Side-chain changes at the interface between a minibinder and GldH

The target was the gliding motility-associated lipoprotein GldH from Sphingobacteriaceae, possibly a single domain of it, with the sequence: MKRLFYAFILLNVLVLAGCDPNTVVDENTIITDKSWPYNVIPKVKAHITDKNAKYDVYLNLRHNGDYRYANIFVRIHETNPKGVSKKERRELKLAELDGRWTGNSAGSLYAHQALIHENYSFPDTGVYTFAIEQNMRENPLKDINDVGIKIVKR

The starting design was a minibinder of 69 residues: MVREVPLKDVEEPSELAVPARNKKTGRVRILPIDDLIEEEIIKSEEEIEKFAEELRKRGFNAMIWGSPP

Backbone model:
Amino acid sequence: MKRLFYAFILLNVLVLAGCDPNTVVDENTIITDKSWPYNVIPKVKAHITDKNAKYDVYLNLRHNGDYRYANIFVRIHETNPKGVSKKERRELKLAELDGRWTGNSAGSLYAHQALIHENYSFPDTGVYTFAIEQNMRENPLKDINDVGIKIVKR
Amino acid sequence: MVREVPLKDVEEPSELAVPARNKKTGRVRILPIDDLIEEEIIKSEEEIEKFAEELRKRGFNAMIWGSPP
């Protein structure tokens, strides 16, 4: 009886330790047919409940080996719970200048998780919307599989 | 005109360019679009993909370093 009780407690501790309770959101959107036009702007909603905490915000991106550029520009739109938006352009390096992809490979995809905001403050509680717009001269931009946002409470 | 350098010495482009690694030597050359046009190697930005493909046929690993609109 006591051994089964301790095993149950240990299992629950392991499940809690294996979870990431500080992950607010980790969500990607598939880009249909790997063809990303300017007017397709995937959105991720994050509910912020602790305005006194600090957060790390990552841009997630996966591309295939046919992607033709060594980099990508995106525009990230953040809309706060009051509906006020701000925008910033970010550049991600996806390959070394010798052509080696820098992302983590899994099957035919290369995954990037780029820190776009470190130790970040959200002044209000509520739902924030992050929107990701491709900002390359190619439209539609080919060979991007999916993009997303991860937010981790520090 | 444009010199090949080891990868560690290559500076990331600030504009549209073709990074090209010579497969035989492993050295890298950065070919900015403005230099390619000024030297009449290509006529316009629209030809950059064709130029990169020609480099690949000639023993280079060539990519495109993109720029925003």

The site was formed mostly by target loops, with N71, F73, R89, E91 and K93 contributed by strands. Several binder side chains gathered around target L97 and D98, while the binder's C-terminal loop, M63 to P69, ran past target Y69 and A70 towards F73, N135 and M136. Binder glutamates paired with target K93, R68 and R137.

All structures and effects on binding described here were computed, reflecting a prediction model's assessment of the interface, and none was measured. Each round applied one mutation to the best design so far, called the baseline.

In round 1, the predicted verdict on P19I was unchanged binding. Both proline and isoleucine, in the binder's first strand, rested against target L97. Elsewhere, binder P13 left that leucine and binder N61 lost its hydrogen bond to the backbone of target D98. Either nonpolar side chain seemed adequate, and proline was retained.

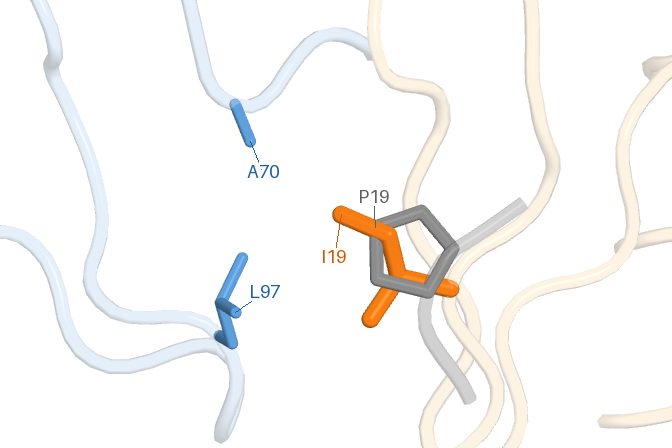
The P19I mutation with target A70 and L97, showing the old side chain in gray, the new one in orange and target residues in blue. These views use one predicted model apiece and draw its polar contacts as dashes; the discussion ignores those that don't recur across predictions.

When V10A was introduced in round 2, the model predicted tighter binding. Valine in this loop had lain against target L97, which alanine only grazed. Binder V28 and I30 now reached L97, although P13 lost it and binder W65 lost target K93. The smaller side chain may have let other nonpolar groups settle around the leucine. V10A entered the baseline.

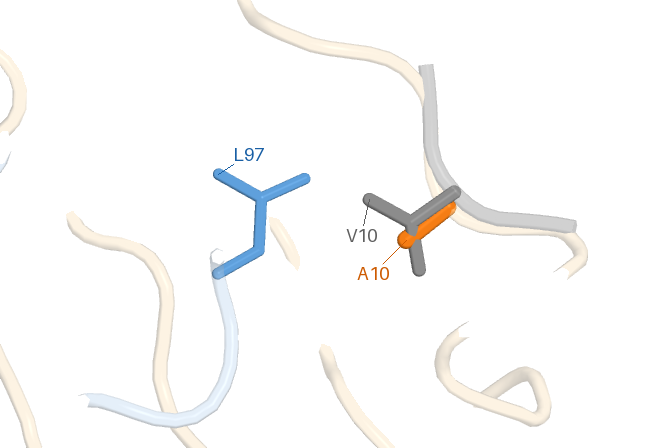
The V10A mutation beside target L97.

By the model's reckoning, the S67P variant of round 3 bound about as well as the baseline. Serine in the C-terminal loop had only skimmed target F73, N135, M136 and R137, whereas proline pressed against R137. Target R89 passed from binder P68 to P69, which also gained target F73 and lost M136. These exchanges apparently balanced out, and serine stayed.

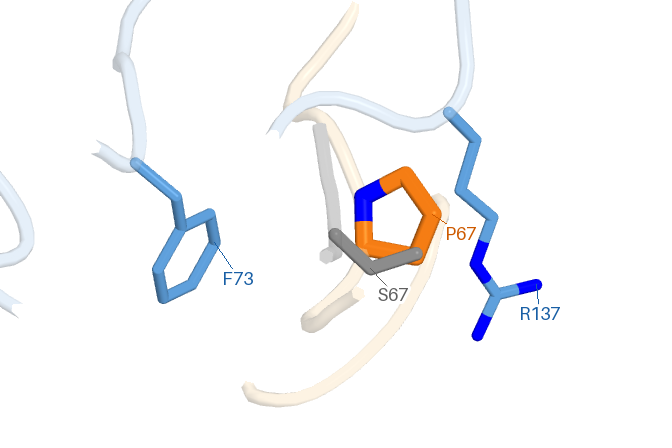
The S67P mutation with target F73 and R137.

The I64W variant of round 4 was predicted to associate far less readily than the baseline. This loop position kept its backbone hydrogen bonds to target R68 and A70 and its contact with Y69, and tryptophan added packing against R68. However, binder V28 left target L97 and D98, and hydrogen bonding to target R137 moved from binder P68 to S67. The bulky ring plausibly disturbed the fit elsewhere, and it was not kept.

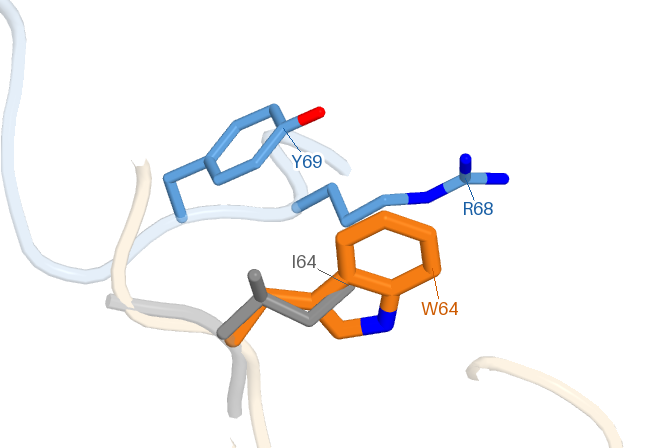
The I64W mutation with target R68 and Y69.

For E49L, in round 5, the computed verdict was steady binding. In the baseline this glutamate of the second helix only brushed target R68, and leucine packed against that arginine, whose side chain has a nonpolar stretch. The charge seemed dispensable in this setting, but the baseline kept E49.

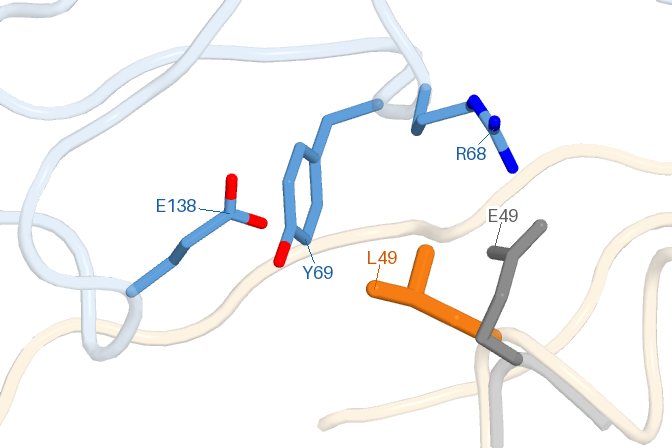
The E49L mutation with target R68, Y69 and E138.

Introducing L7R in round 6 gave much looser predicted binding. The loop leucine had rested on target L97 and D98, whereas arginine formed a salt bridge with target E91 in a shifted pose. Binder K23 paired with target D66, but the salt bridge from binder E12 to target K93 and the hydrogen bond from binder R21 to target D98 disappeared. The new charge pairs apparently could not compensate for the lost arrangement, and L7R was discarded.

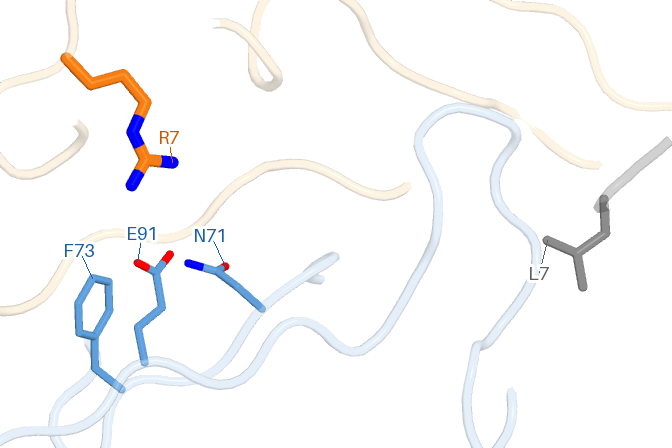
The L7R mutation with target N71, F73 and E91, the old binder superimposed on the new pose.

In round 7, the model judged the E11D variant a far weaker binder than the baseline. The loop glutamate had made only glancing contact with target L97, and aspartate made no consistent contact at all. Nevertheless the pose moved, separating binder L7 from target L97 and D98, and binder E12 from target K93. The residue's own contacts did not explain so large an effect. E11 was retained.

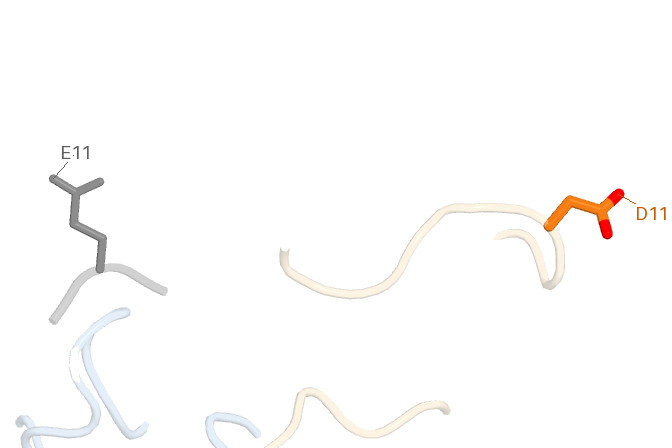
The E11D mutation, with the old binder superimposed on the new pose and no target residue near enough to draw.

With E45K, in round 8, the binder was expected to associate less readily than the baseline. Glutamate in the second helix had formed a salt bridge with target R137, and lysine placed a positive charge near that same arginine. Losing the attraction, perhaps with added repulsion, was the likely cause, and the mutation was dropped.

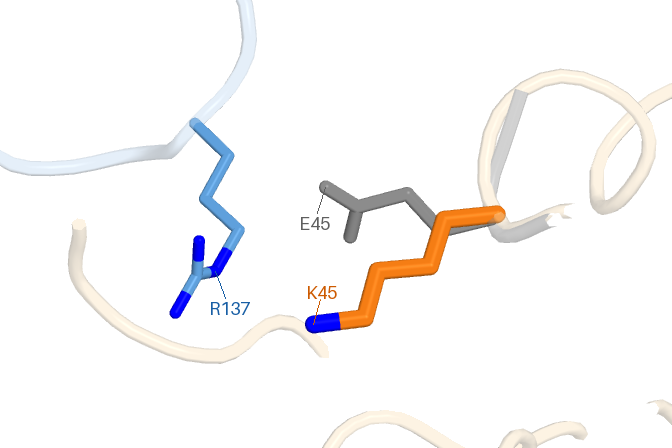
The E45K mutation beside target R137.

The predicted verdict on E12S in round 9 was greatly worsened binding. This loop glutamate had both lain along target K93 and formed a salt bridge with it. With serine, the model could not place the binder reliably, so no new contacts could be assigned. A short, neutral side chain presumably lacked the reach and charge to hold the lysine. E12 remained.

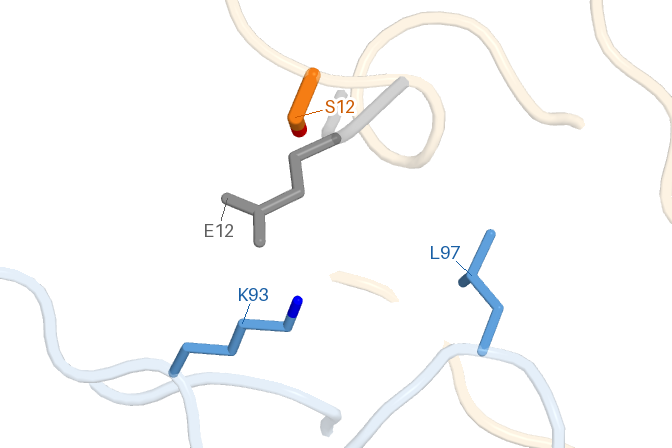
The E12S mutation with target K93 and L97.

When W65N was made in round 10, modelled binding became far looser. Tryptophan in the C-terminal loop had spanned target A70, N71 and L97, while asparagine scarcely reached target Y69, A70 and N71. Binder E53 and R56 gained polar contacts with target R68, though R56 also brought a like charge close, and binder E12 lost target K93. A small amide probably could not replace the broad aromatic surface, and W65 was kept.

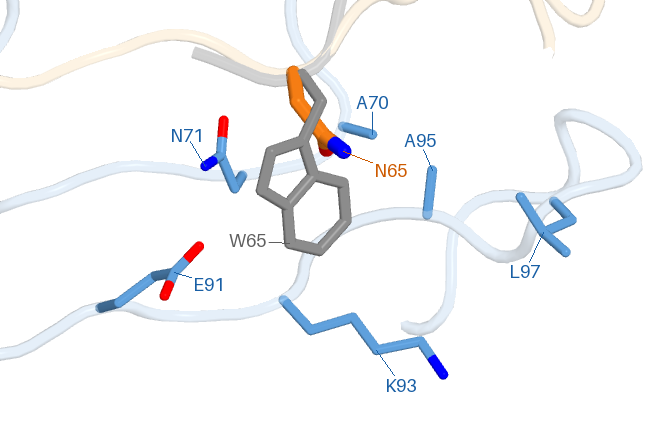
The W65N mutation with target A70, N71, E91, K93, A95 and L97.

By the model's estimate, the E45L variant of round 11 was a weaker binder than the baseline. Leucine gave up the helix's salt bridge to target R137 and hardly met the arginine. Since a neutral replacement also fared poorly, repulsion alone was unlikely to explain the lysine result, and the negative charge itself appeared useful. The baseline stood.

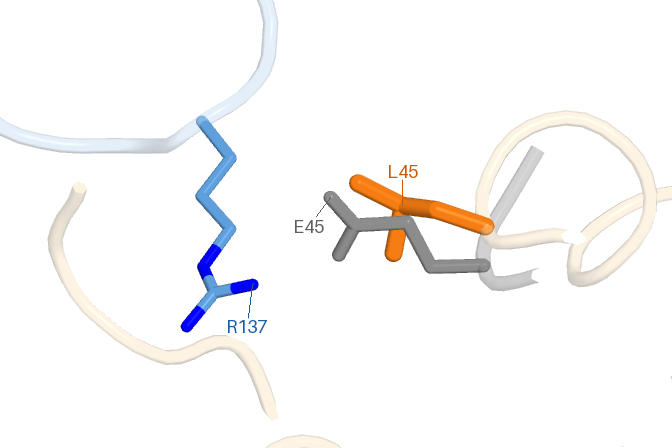
The E45L mutation beside target R137.

In round 12, the P69T variant was predicted to associate about as readily as the baseline. The terminal proline had sat against target N135 and M136. Threonine instead touched target Y38 and hydrogen bonded to N135, including backbone to backbone. Binder S67 gained packing with target R137, while binder N61 lost its bond to target D98. Polar contacts seemed to substitute for nonpolar ones without net benefit, so proline stayed.

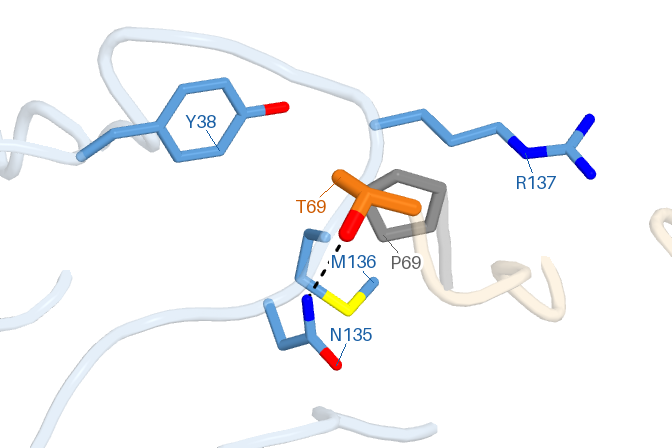
The P69T mutation with target Y38, N135, M136 and R137.

The computed verdict on R21Y, in round 13, was improved binding. Arginine in the first strand had packed against target D98 and hydrogen bonded to its backbone, and tyrosine preserved only the packing. Binder W65 gained a hydrogen bond to target E91, while binder V28 withdrew from target L97 and D98. A less flexible aromatic side chain may have suited this loop of the target, although the contacts did not settle the reason. R21Y joined V10A in the baseline.

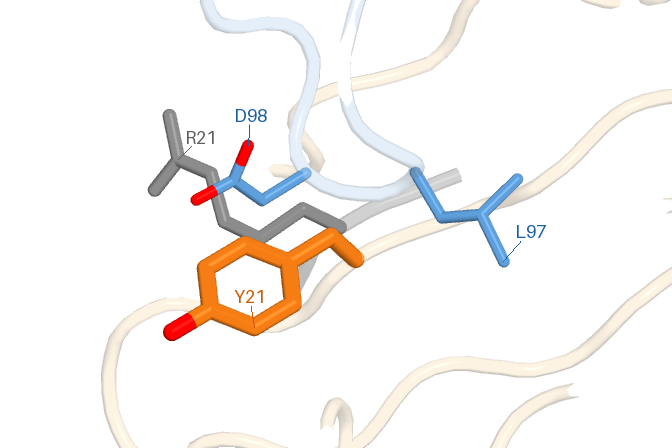
The R21Y mutation with target L97 and D98.

Introducing F60Y in round 14 left predicted binding steady. Neither ring at this loop position made lasting contact with the target, so the added hydroxyl presumably had no partner across the interface. It was not carried forward.

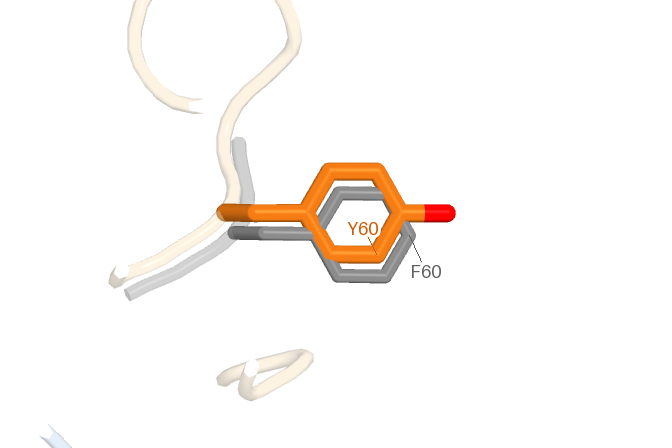
The F60Y mutation, with no target residue close enough to show.

In round 15, the model rated the V2I variant about as good a binder as the baseline. This N-terminal loop position had no persistent target contact with either side chain, which probably explained why an extra carbon mattered little. Valine remained.

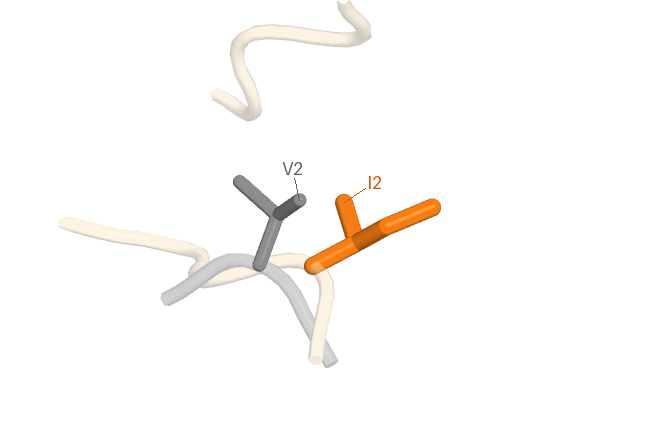
The V2I mutation, with no target residue within drawing range.

The G66L variant of round 16 was expected to associate much less readily than the baseline. The loop backbone still hydrogen bonded to target N71, and leucine added contacts with target Y69, F73 and M136. Its neighbours lost ground, however, with binder W65, P68 and P69 giving up their interactions with target E91, R89 and M136, respectively. Glycine, which lacks a side chain, may have allowed a close approach or a backbone conformation that leucine could not, and it was retained.

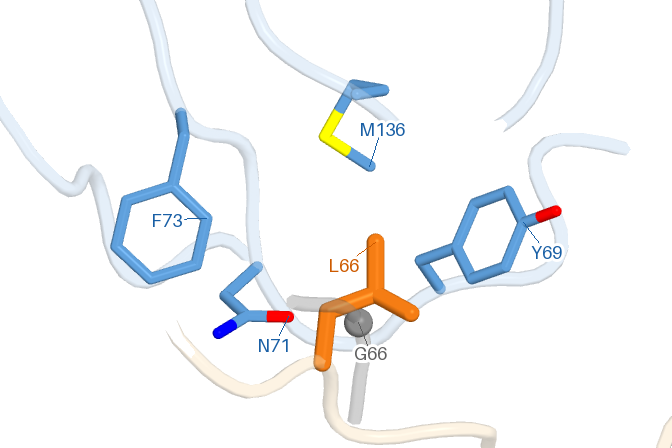
The G66L mutation with target Y69, N71, F73 and M136.

For S67W, in round 17, the predicted verdict was improved binding. Where serine had made only marginal contacts, tryptophan lay against target F73 and its backbone hydrogen bonded to target R137. Binder L16, M63 and P68 gained contacts with target R137, Y69 and N135, respectively, although binder I30 left target L97 and binder W65 lost its bond to target E91. The large ring probably covered aromatic surface that neither serine nor proline could fill. S67W was added to the baseline.

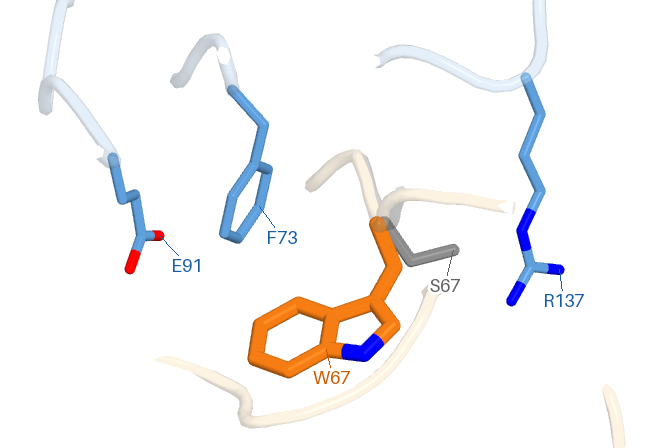
The S67W mutation with target F73, E91 and R137.

When W67P was introduced in round 18, the model predicted looser binding. Proline again rested on target R137, without tryptophan's F73 packing or backbone hydrogen bond. Binder I30 and W65 recovered their earlier contacts, but L16 and M63 lost their new ones, and binder E45 lost its salt bridge to target R137. This agreed with proline having merely matched serine earlier and suggested that the aromatic ring supplied the advantage. W67 stayed.

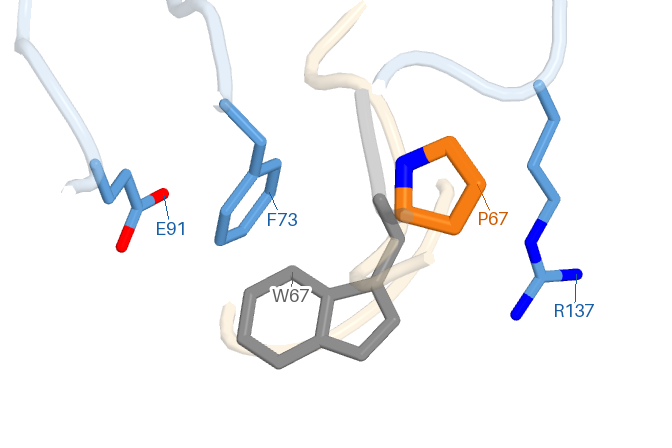
The W67P mutation with target F73, E91 and R137.

By the model's reckoning, the L7I variant of round 19 bound about as well as the baseline. Isoleucine reproduced leucine's packing against target L97 and D98. Set beside the arginine result, this suggested that the loop position needed a nonpolar side chain but tolerated different branching. Leucine was kept.

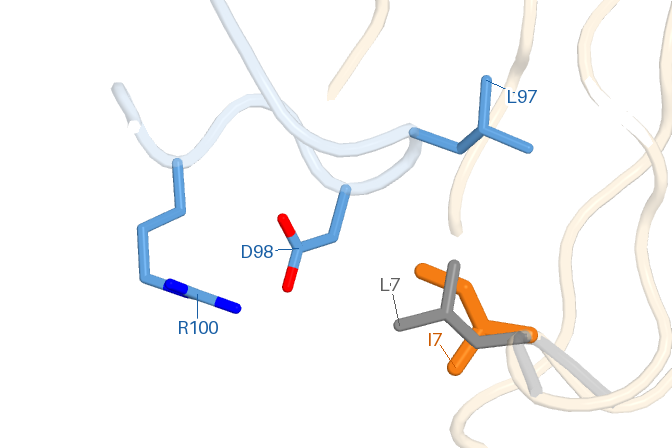
The L7I mutation with target L97, D98 and R100.

The best design overall carried V10A, R21Y and S67W. Its interface was modelled with confidence, and it was predicted to bind far better than the starting design. Its sequence was: MVREVPLKDAEEPSELAVPAYNKKTGRVRILPIDDLIEEEIIKSEEEIEKFAEELRKRGFNAMIWGWPP

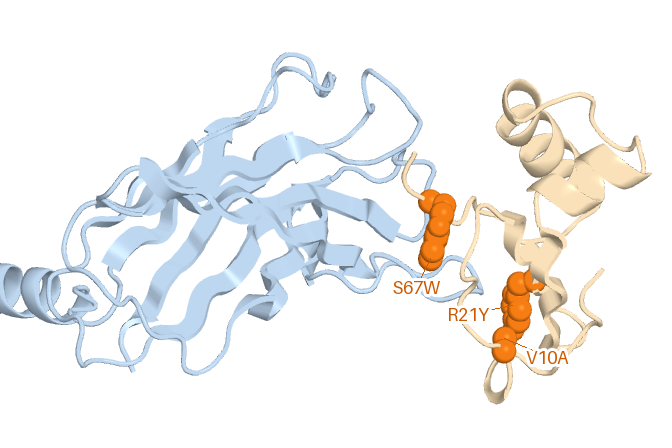
The whole final complex, with the target in pale blue, the binder in pale orange and the side chains that differ from the start as orange spheres.

Taken together, the predictions favoured a binder whose C-terminal loop lay closely along GldH, hydrogen bonding through its backbone to target R68, A70, N71 and R137. Within that binder loop they favoured a moderately sized nonpolar residue at 64, tryptophan at 65, glycine at 66 and a large aromatic at 67 facing target F73. Binder M63 and P68 also packed broadly but were never varied. Around target L97 and D98, the preferred binder residues were leucine or isoleucine at 7, the small alanine at 10 and tyrosine at 21. Glutamates at binder positions 12 and 45 were favoured as partners for target K93 and R137, whereas binder positions 2, 19, 49, 60 and 69 tolerated the one alternative tried at each.

The predictions argued against adding bulk at binder positions 64 or 66, even where it created contacts, and against a small polar residue at 65, arginine at 7 or removal of the acids at 12 and 45. They also disfavoured shortening binder E11 to aspartate, a conservative mutation at the edge of the interface that was enough to shift the modelled pose.